Target, the RNA-binding protein KhpA from an Armatimonadota bacterium: MGYGEFVEYCVKGLVANPEAVDIEVIEEGDAYVVRIKTDPEDVGKVIGKNGRLITAIRSIVSAAAEKKGEKAFVKVLTDSDE

Starting antibody Fv: VH: QVQLQESGPGLVKPSETLSLTCTVSGGSISDRNYKWGWIRQPPGKGLEWIGSILYSGTTYYNPSLKSRVTISVDTSKNQFSLKMNSMTAADTAVYYCARLKYTITYGPRDKYGWYFAYWGQGTLVTVSS VL: QSALTQPPSVSGAPGQRVAISCTGSSANDLAGGLVHWYQQLPRTAPKLLIYGDNQRPSGVPDRFSGSQSGTSASLVITGLQPEDEADYFCQSTDDDGTALVFGTGTKVTVL

This is the structural model for those sequences.
Amino acid sequence: MGYGEFVEYCVKGLVANPEAVDIEVIEEGDAYVVRIKTDPEDVGKVIGKNGRLITAIRSIVSAAAEKKGEKAFVKVLTDSDE
Amino acid sequence: QVQLQESGPGLVKPSETLSLTCTVSGGSISDRNYKWGWIRQPPGKGLEWIGSILYSGTTYYNPSLKSRVTISVDTSKNQFSLKMNSMTAADTAVYYCARLKYTITYGPRDKYGWYFAYWGQGTLVTVSS
Amino acid sequence: QSALTQPPSVSGAPGQRVAISCTGSSANDLAGGLVHWYQQLPRTAPKLLIYGDNQRPSGVPDRFSGSQSGTSASLVITGLQPEDEADYFCQSTDDDGTALVFGTGTKVTVL
Repeated sequence: MGYGEFVEYCVKGLVANPEAVDIEVIEEGDAYVVRIKTDPEDVGKVIGKNGRLITAIRSIVSAAAEKKGEKAFVKVLTDSDE
Repeated sequence: QVQLQESGPGLVKPSETLSLTCTVSGGSISDRNYKWGWIRQPPGKGLEWIGSILYSGTTYYNPSLKSRVTISVDTSKNQFSLKMNSMTAADTAVYYCARLKYTITYGPRDKYGWYFAYWGQGTLVTVSS
Repeated sequence: QSALTQPPSVSGAPGQRVAISCTGSSANDLAGGLVHWYQQLPRTAPKLLIYGDNQRPSGVPDRFSGSQSGTSASLVITGLQPEDEADYFCQSTDDDGTALVFGTGTKVTVL
């Protein structure tokens, strides 16, 4: 079970444009960062009301990482983050 | 650099349909990072969002106006348009077109939102007999 | 129809600080969304002043600042100048990003 695969599965289930979903896992220092890019129309569908959906995804990823002795974070990208 | 210009009739009779066009220059209406929107302002009053459209044709409408509003895009002319049926005196307003952009702030809870980054000059539409 | 609430007017002398509140309703809970601000000078189109709660676009003086706390947002103008006499509107998006709502507007008067 990889962080990227889990996040991709979740995000593709939430968006109207699953073919535009691009998940990249990068290493920054001692941590992994799962970067989420979607169609701009779908950004809100991933973040969810009051940020609740992205927070839930983060919590699961963080818990899975802690079990492996790792750190992992999740970030939804904007156009300017590229 | 991007510019938006509203065009259409300044006078509309009651019960008839308003038709306005926004011509976009200095940028492409097909850019997937933007929405394109219509806002109105009755004289001396506040701003009311009418609706927005993506280049793909996906539309978002103010629920209070949805039953009589249609927004469309013409990518070949770099234009988007507003049609509003059944006009009344209450619809007299300055009508603006605008380009919308979104942003995200990151924190304990991520937040995002769309804002009206660039506005046209506006066109007054009067509804009278 | 659930406009964000702003005071109808605020005033200050040149050089003073004024603050404009923007308060959500049950239909538009500001705690979950971003707030943006627009300046509308007399007989002109609105202009983006602050976006993403507190970001200033290029060309906007740093005497304009924005913040959000809980269900309320605030625009602050320090060093008030005569050209700041205008109407100011807040705006937010609902949590799913489909409905946009403006505040009721605030007239700033420079005494």

Each chain is numbered sequentially. Heavy CDR3 covers a nonpolar patch of target P40, V43, I47, I54 and V76, bordered by charged residues including E41, K49, R58 and D79. All structures and binding outcomes here are computed predictions, not measurements.

## Round 1: Heavy 110 and 112, light 32

What follows from D to E at heavy 110, Y to L at heavy 112 and G to P at light 32?

Prediction: Predicted binding is greatly reduced. Heavy E110 keeps the salt bridge to target R58 but loses packing against I47 and I54. The smaller heavy L112 retains target V43, losing G44 and I47. Light 32 and heavy R109 lose target N50. No single replacement can be blamed.

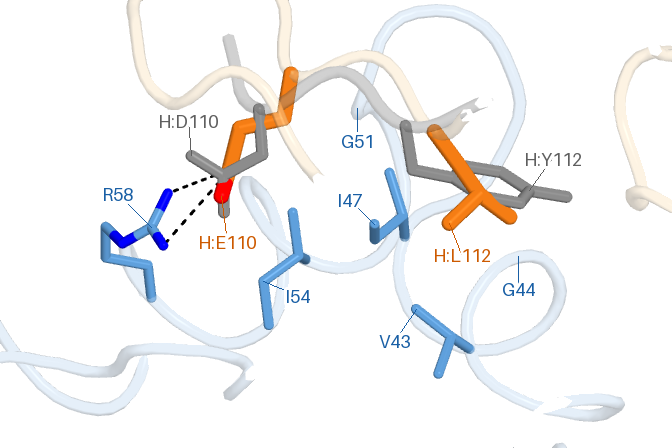
Heavy D110 to E and Y112 to L near target V43, I47 and R58, with old side chains gray, new ones orange and target residues blue. Here and below, any dashes link polar atoms that lie close in one sampled model; the text follows the consensus of the predictions, so the two can differ.

## Round 2: Heavy 108

Does P to L at heavy 108 matter?

Prediction: Predicted binding is essentially unchanged. Either residue only grazes target T55.

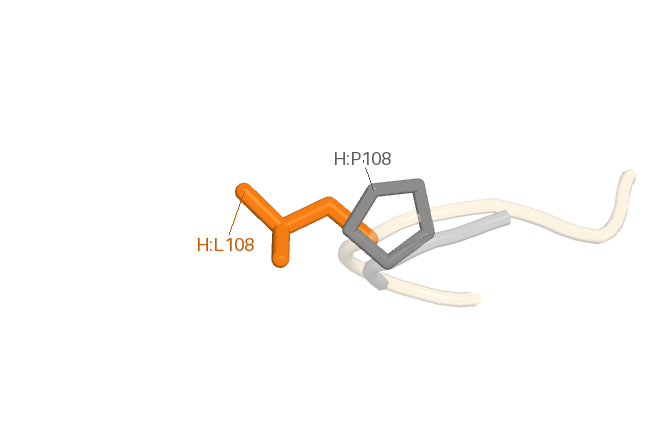
Heavy P108 to L.

## Round 3: Heavy 60, 102 and 110

How do Y to A at heavy 60, Y to I at 102 and D to G at 110 fare?

Prediction: They are predicted to diminish binding sharply. Heavy I102 loses target P40, and A60 a faint contact with target E41. Lacking a side chain, heavy G110 gives up packing and the bridge to target R58.

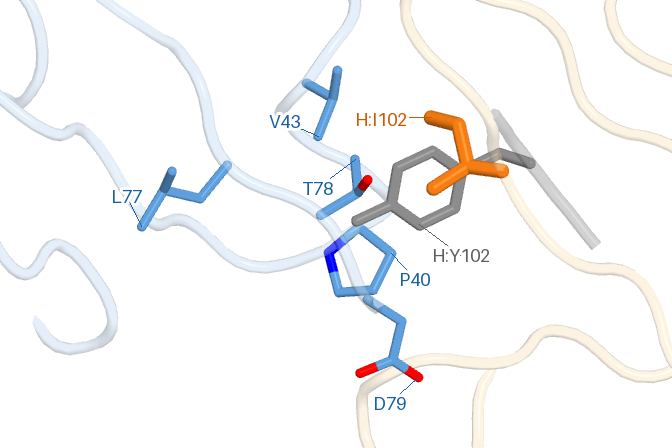
Heavy Y102 to I near target P40, V43 and T78.

## Round 4: Light 95

What does D to S at light 95 do?

Prediction: The predicted effect is neutral. Both residues rest against target K49, suggesting the negative charge adds little.

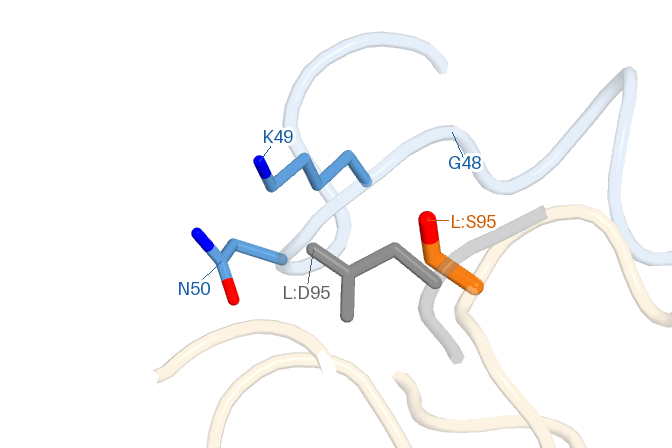
Light D95 to S near target K49 and N50.

## Round 5: Heavy 110 and 112

What about D to Q at heavy 110 with Y to Q at 112?

Prediction: The predicted effect is strongly negative. The binder cannot be placed reliably, so its new contacts are unknown. Removing both the charge facing target R58 and the ring covering V43 and I47 may be responsible.

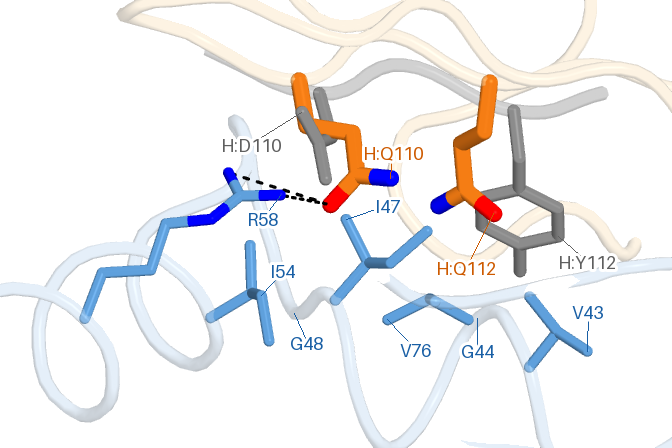
Heavy D110 and Y112, each to Q, near target V43, I47 and R58.

## Round 6: Heavy 54

How does L to F at heavy 54 fare?

Prediction: Predicted binding is improved, and this becomes the parent sequence. Like leucine, phenylalanine lies against target E41, which gains a hydrogen bond from heavy T58, although heavy D110 loses its packing against target I47. The broader ring may seat CDR2 better.

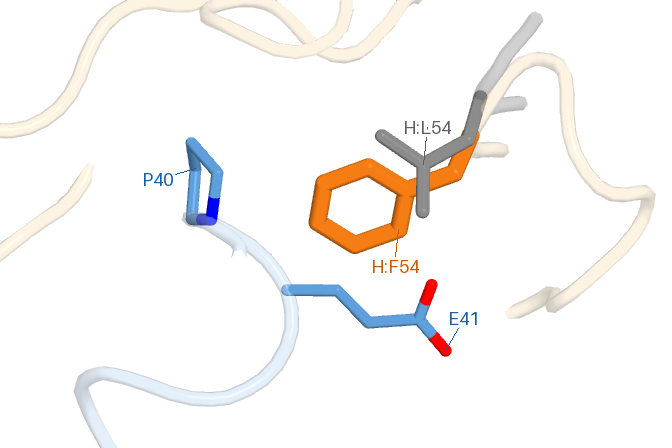
Heavy L54 to F near target P40 and E41.

## Round 7: Heavy 106, light 32 and 96

What comes of Y to N at heavy 106, G to V at light 32 and D to E at light 96?

Prediction: Predicted binding falls steeply. Heavy Y106 packs against target K75 and V76 and hydrogen-bonds to D81 and the V76 backbone; the shorter asparagine only brushes R58 and K75. Light V32 meets target N50 and light E96 grazes target K49, apparently without compensating.

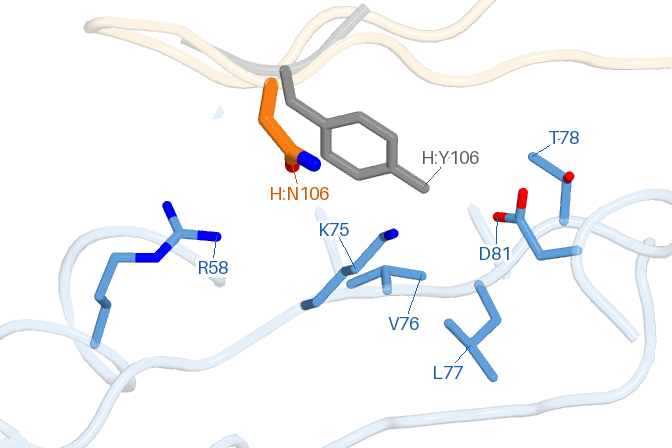
Heavy Y106 to N near target K75, V76 and D81.

## Round 8: Heavy 58, 102 and 112

What follows from T to I at heavy 58, Y to N at 102 and Y to H at 112?

Prediction: Together they are predicted to diminish binding greatly. Heavy I58 lacks the hydroxyl that bonds to target E41. Heavy N102 loses nearly all packing, H112 loses target V43, and heavy Y106 loses its bond to target D81. Any of these could contribute.

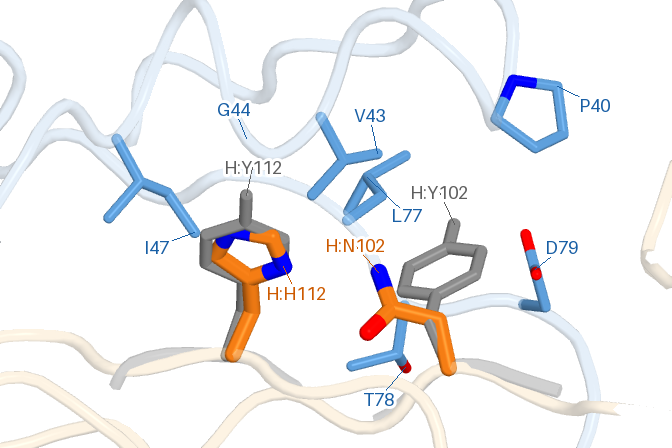
Heavy Y102 to N and Y112 to H near target P40, V43 and I47.

## Round 9: Heavy 105

What does T to D at heavy 105 do?

Prediction: Predicted binding stays about level. Neither residue makes lasting contact with the target.

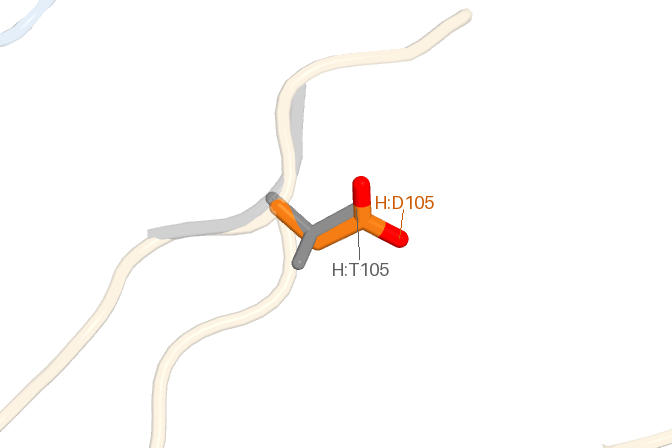
Heavy T105 to D.

## Round 10: Heavy 109 and 112

What about R to I at heavy 109 with Y to L at 112?

Prediction: The pair is predicted to boost binding and joins the parent sequence. Heavy I109 loses a hydrogen bond to the target N50 backbone, and heavy L112 keeps only target V43. These contacts do not explain the gain, but leucine, also present in round 1, appears tolerable.

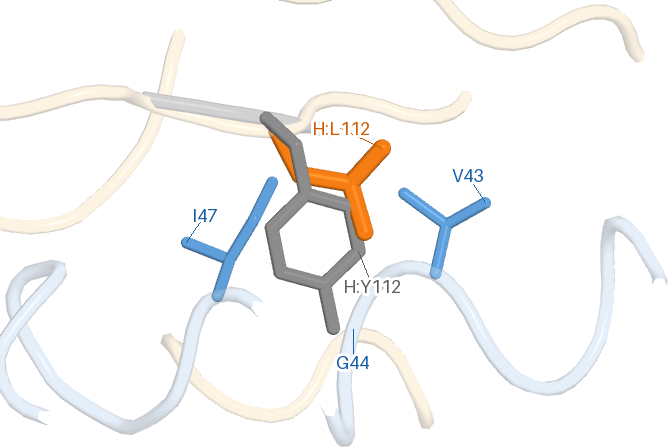
Heavy Y112 to L near target V43, G44 and I47.

## Round 11: Heavy 106

Does Y to F at heavy 106 matter?

Prediction: Predicted binding is greatly reduced. The ring still meets target K75 and V76, but the hydrogen bonds to V76 and D81 vanish, suggesting the hydroxyl is crucial. Heavy I104 also loses target V76, while light D95 gains a backbone hydrogen bond with target K49.

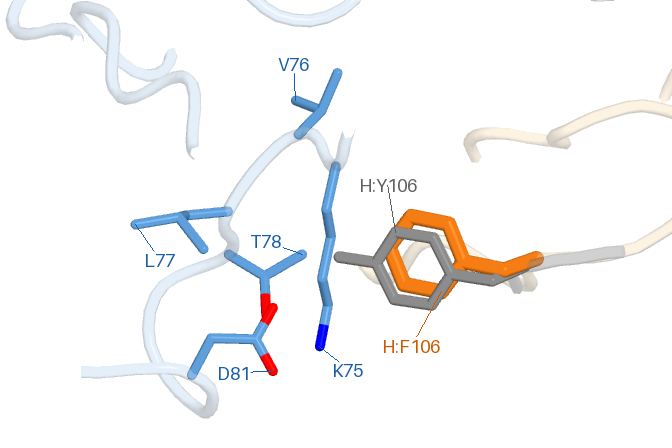
Heavy Y106 to F near target K75, V76 and D81.

## Round 12: Light 95 and 96

How do D to S at light 95 and D to E at 96 fare?

Prediction: The predicted effect is negligible. Light S95 packs against target K49 and bonds to the N50 backbone, while light E96 skims the surface. Such polar contacts may merely replace those with water.

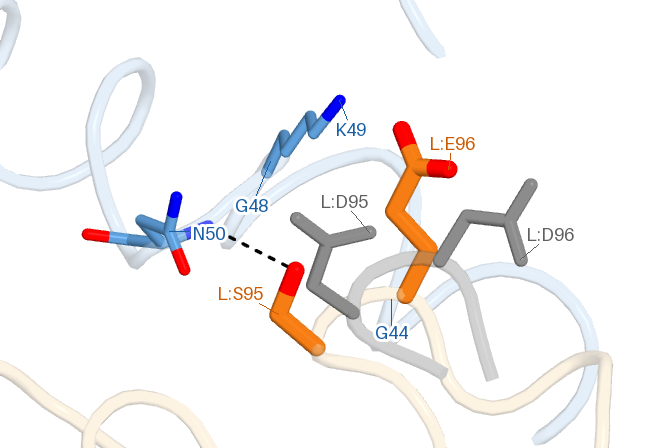
Light D95 to S and D96 to E near target K49 and N50.

## Round 13: Light 32

What does G to V at light 32 do alone?

Prediction: Predicted binding is practically unchanged. Valine makes fuller contact with target N50 than glycine does, to no apparent benefit.

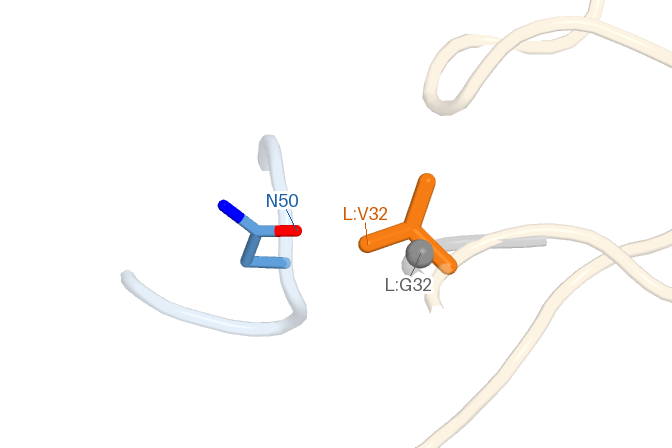
Light G32 to V near target N50.

## Round 14: Heavy 102

What comes of Y to L at heavy 102?

Prediction: The predicted effect is large and negative. Leucine keeps target V43 and T78 but loses P40, and heavy L112 shifts from target V43 to G44 and I47. Tyrosine's size and shape probably fit this surface better.

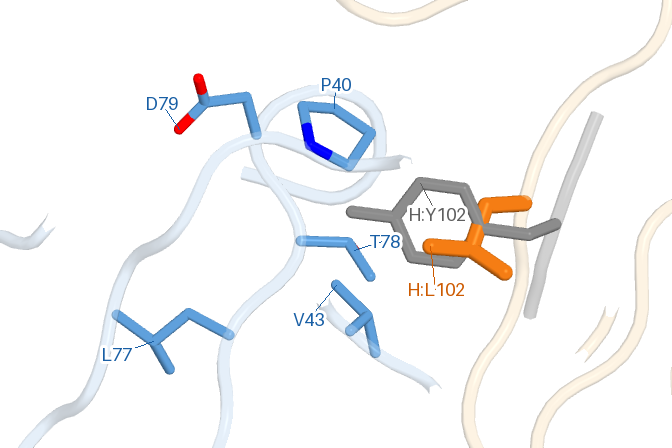
Heavy Y102 to L near target P40, V43 and T78.

## Round 15: Heavy 106, 110 and 112

What follows from Y to E at heavy 106, D to Q at 110 and L to N at 112?

Prediction: Predicted binding drops sharply, and no dependable arrangement emerges. Likely costs include losing the tyrosine bonded to target V76 and the nonpolar contact with V43.

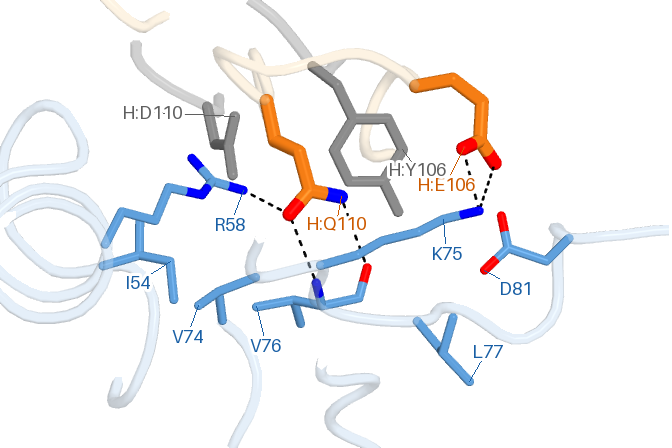
Heavy Y106 to E and D110 to Q near target R58, K75 and V76.

## Round 16: Heavy 56 and 110, light 96

How do S to R at heavy 56, D to A at heavy 110 and D to E at light 96 fare?

Prediction: Predicted binding is improved, and all three are kept. Heavy R56 trades serine's hydrogen bond to target E41 for salt bridges to E19 and D39 and packing against N17. Heavy A110 surrenders the bridge to target R58, and light E96 grazes target K49. Heavy R32 and N33 gain hydrogen bonds, while Y102 and I104 lose some packing. Arginine reaching the acidic pair plausibly outweighs the losses, though it is never tested alone.

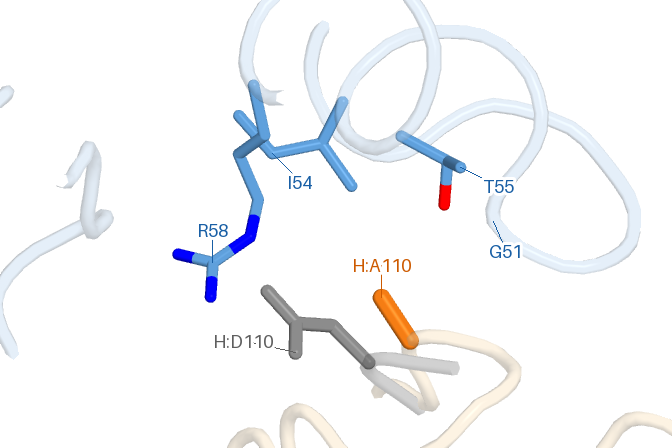
Heavy D110 to A near target I54, T55 and R58.

## What the target wants

The best design comes from round 16, with predicted binding far above the start. It carries heavy F54, R56, I109, A110 and L112, plus light E96.

Final sequence: VH: QVQLQESGPGLVKPSETLSLTCTVSGGSISDRNYKWGWIRQPPGKGLEWIGSIFYRGTTYYNPSLKSRVTISVDTSKNQFSLKMNSMTAADTAVYYCARLKYTITYGPIAKLGWYFAYWGQGTLVTVSS VL: QSALTQPPSVSGAPGQRVAISCTGSSANDLAGGLVHWYQQLPRTAPKLLIYGDNQRPSGVPDRFSGSQSGTSASLVITGLQPEDEADYFCQSTDDEGTALVFGTGTKVTVL

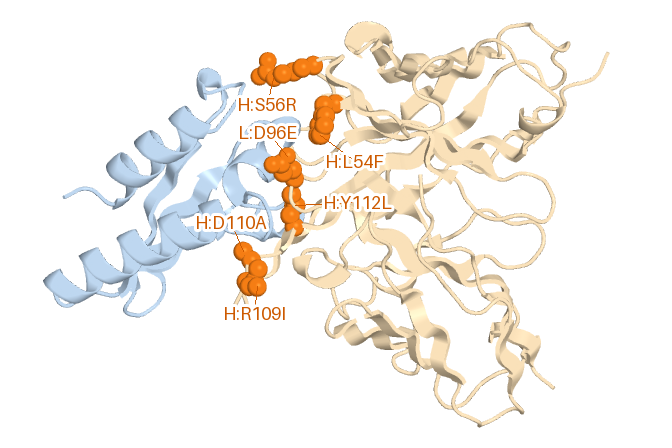
The final complex, with target pale blue, binder pale orange and replaced side chains as orange spheres.

The predictions favor two heavy CDR3 tyrosines: Y102, covering target V43, L77 and T78, and Y106, hydrogen-bonding to the target V76 backbone. Nonpolar heavy I104, L112 and W114 complete the cover over target P40, V43 and I47, though 104 and 114 are never varied.

In heavy CDR2, they favor an aromatic residue at 54 against target P40 and E41, and probably a long, positive side chain at 56 facing target E19 and D39. The salt bridge from heavy 110 appears dispensable in that setting, and light replacements tested on their own change little.

The predictions argue against shrinking heavy 102 or removing the hydroxyl at 106. Polar replacements at heavy 112 also look risky, though they occur only in combinations.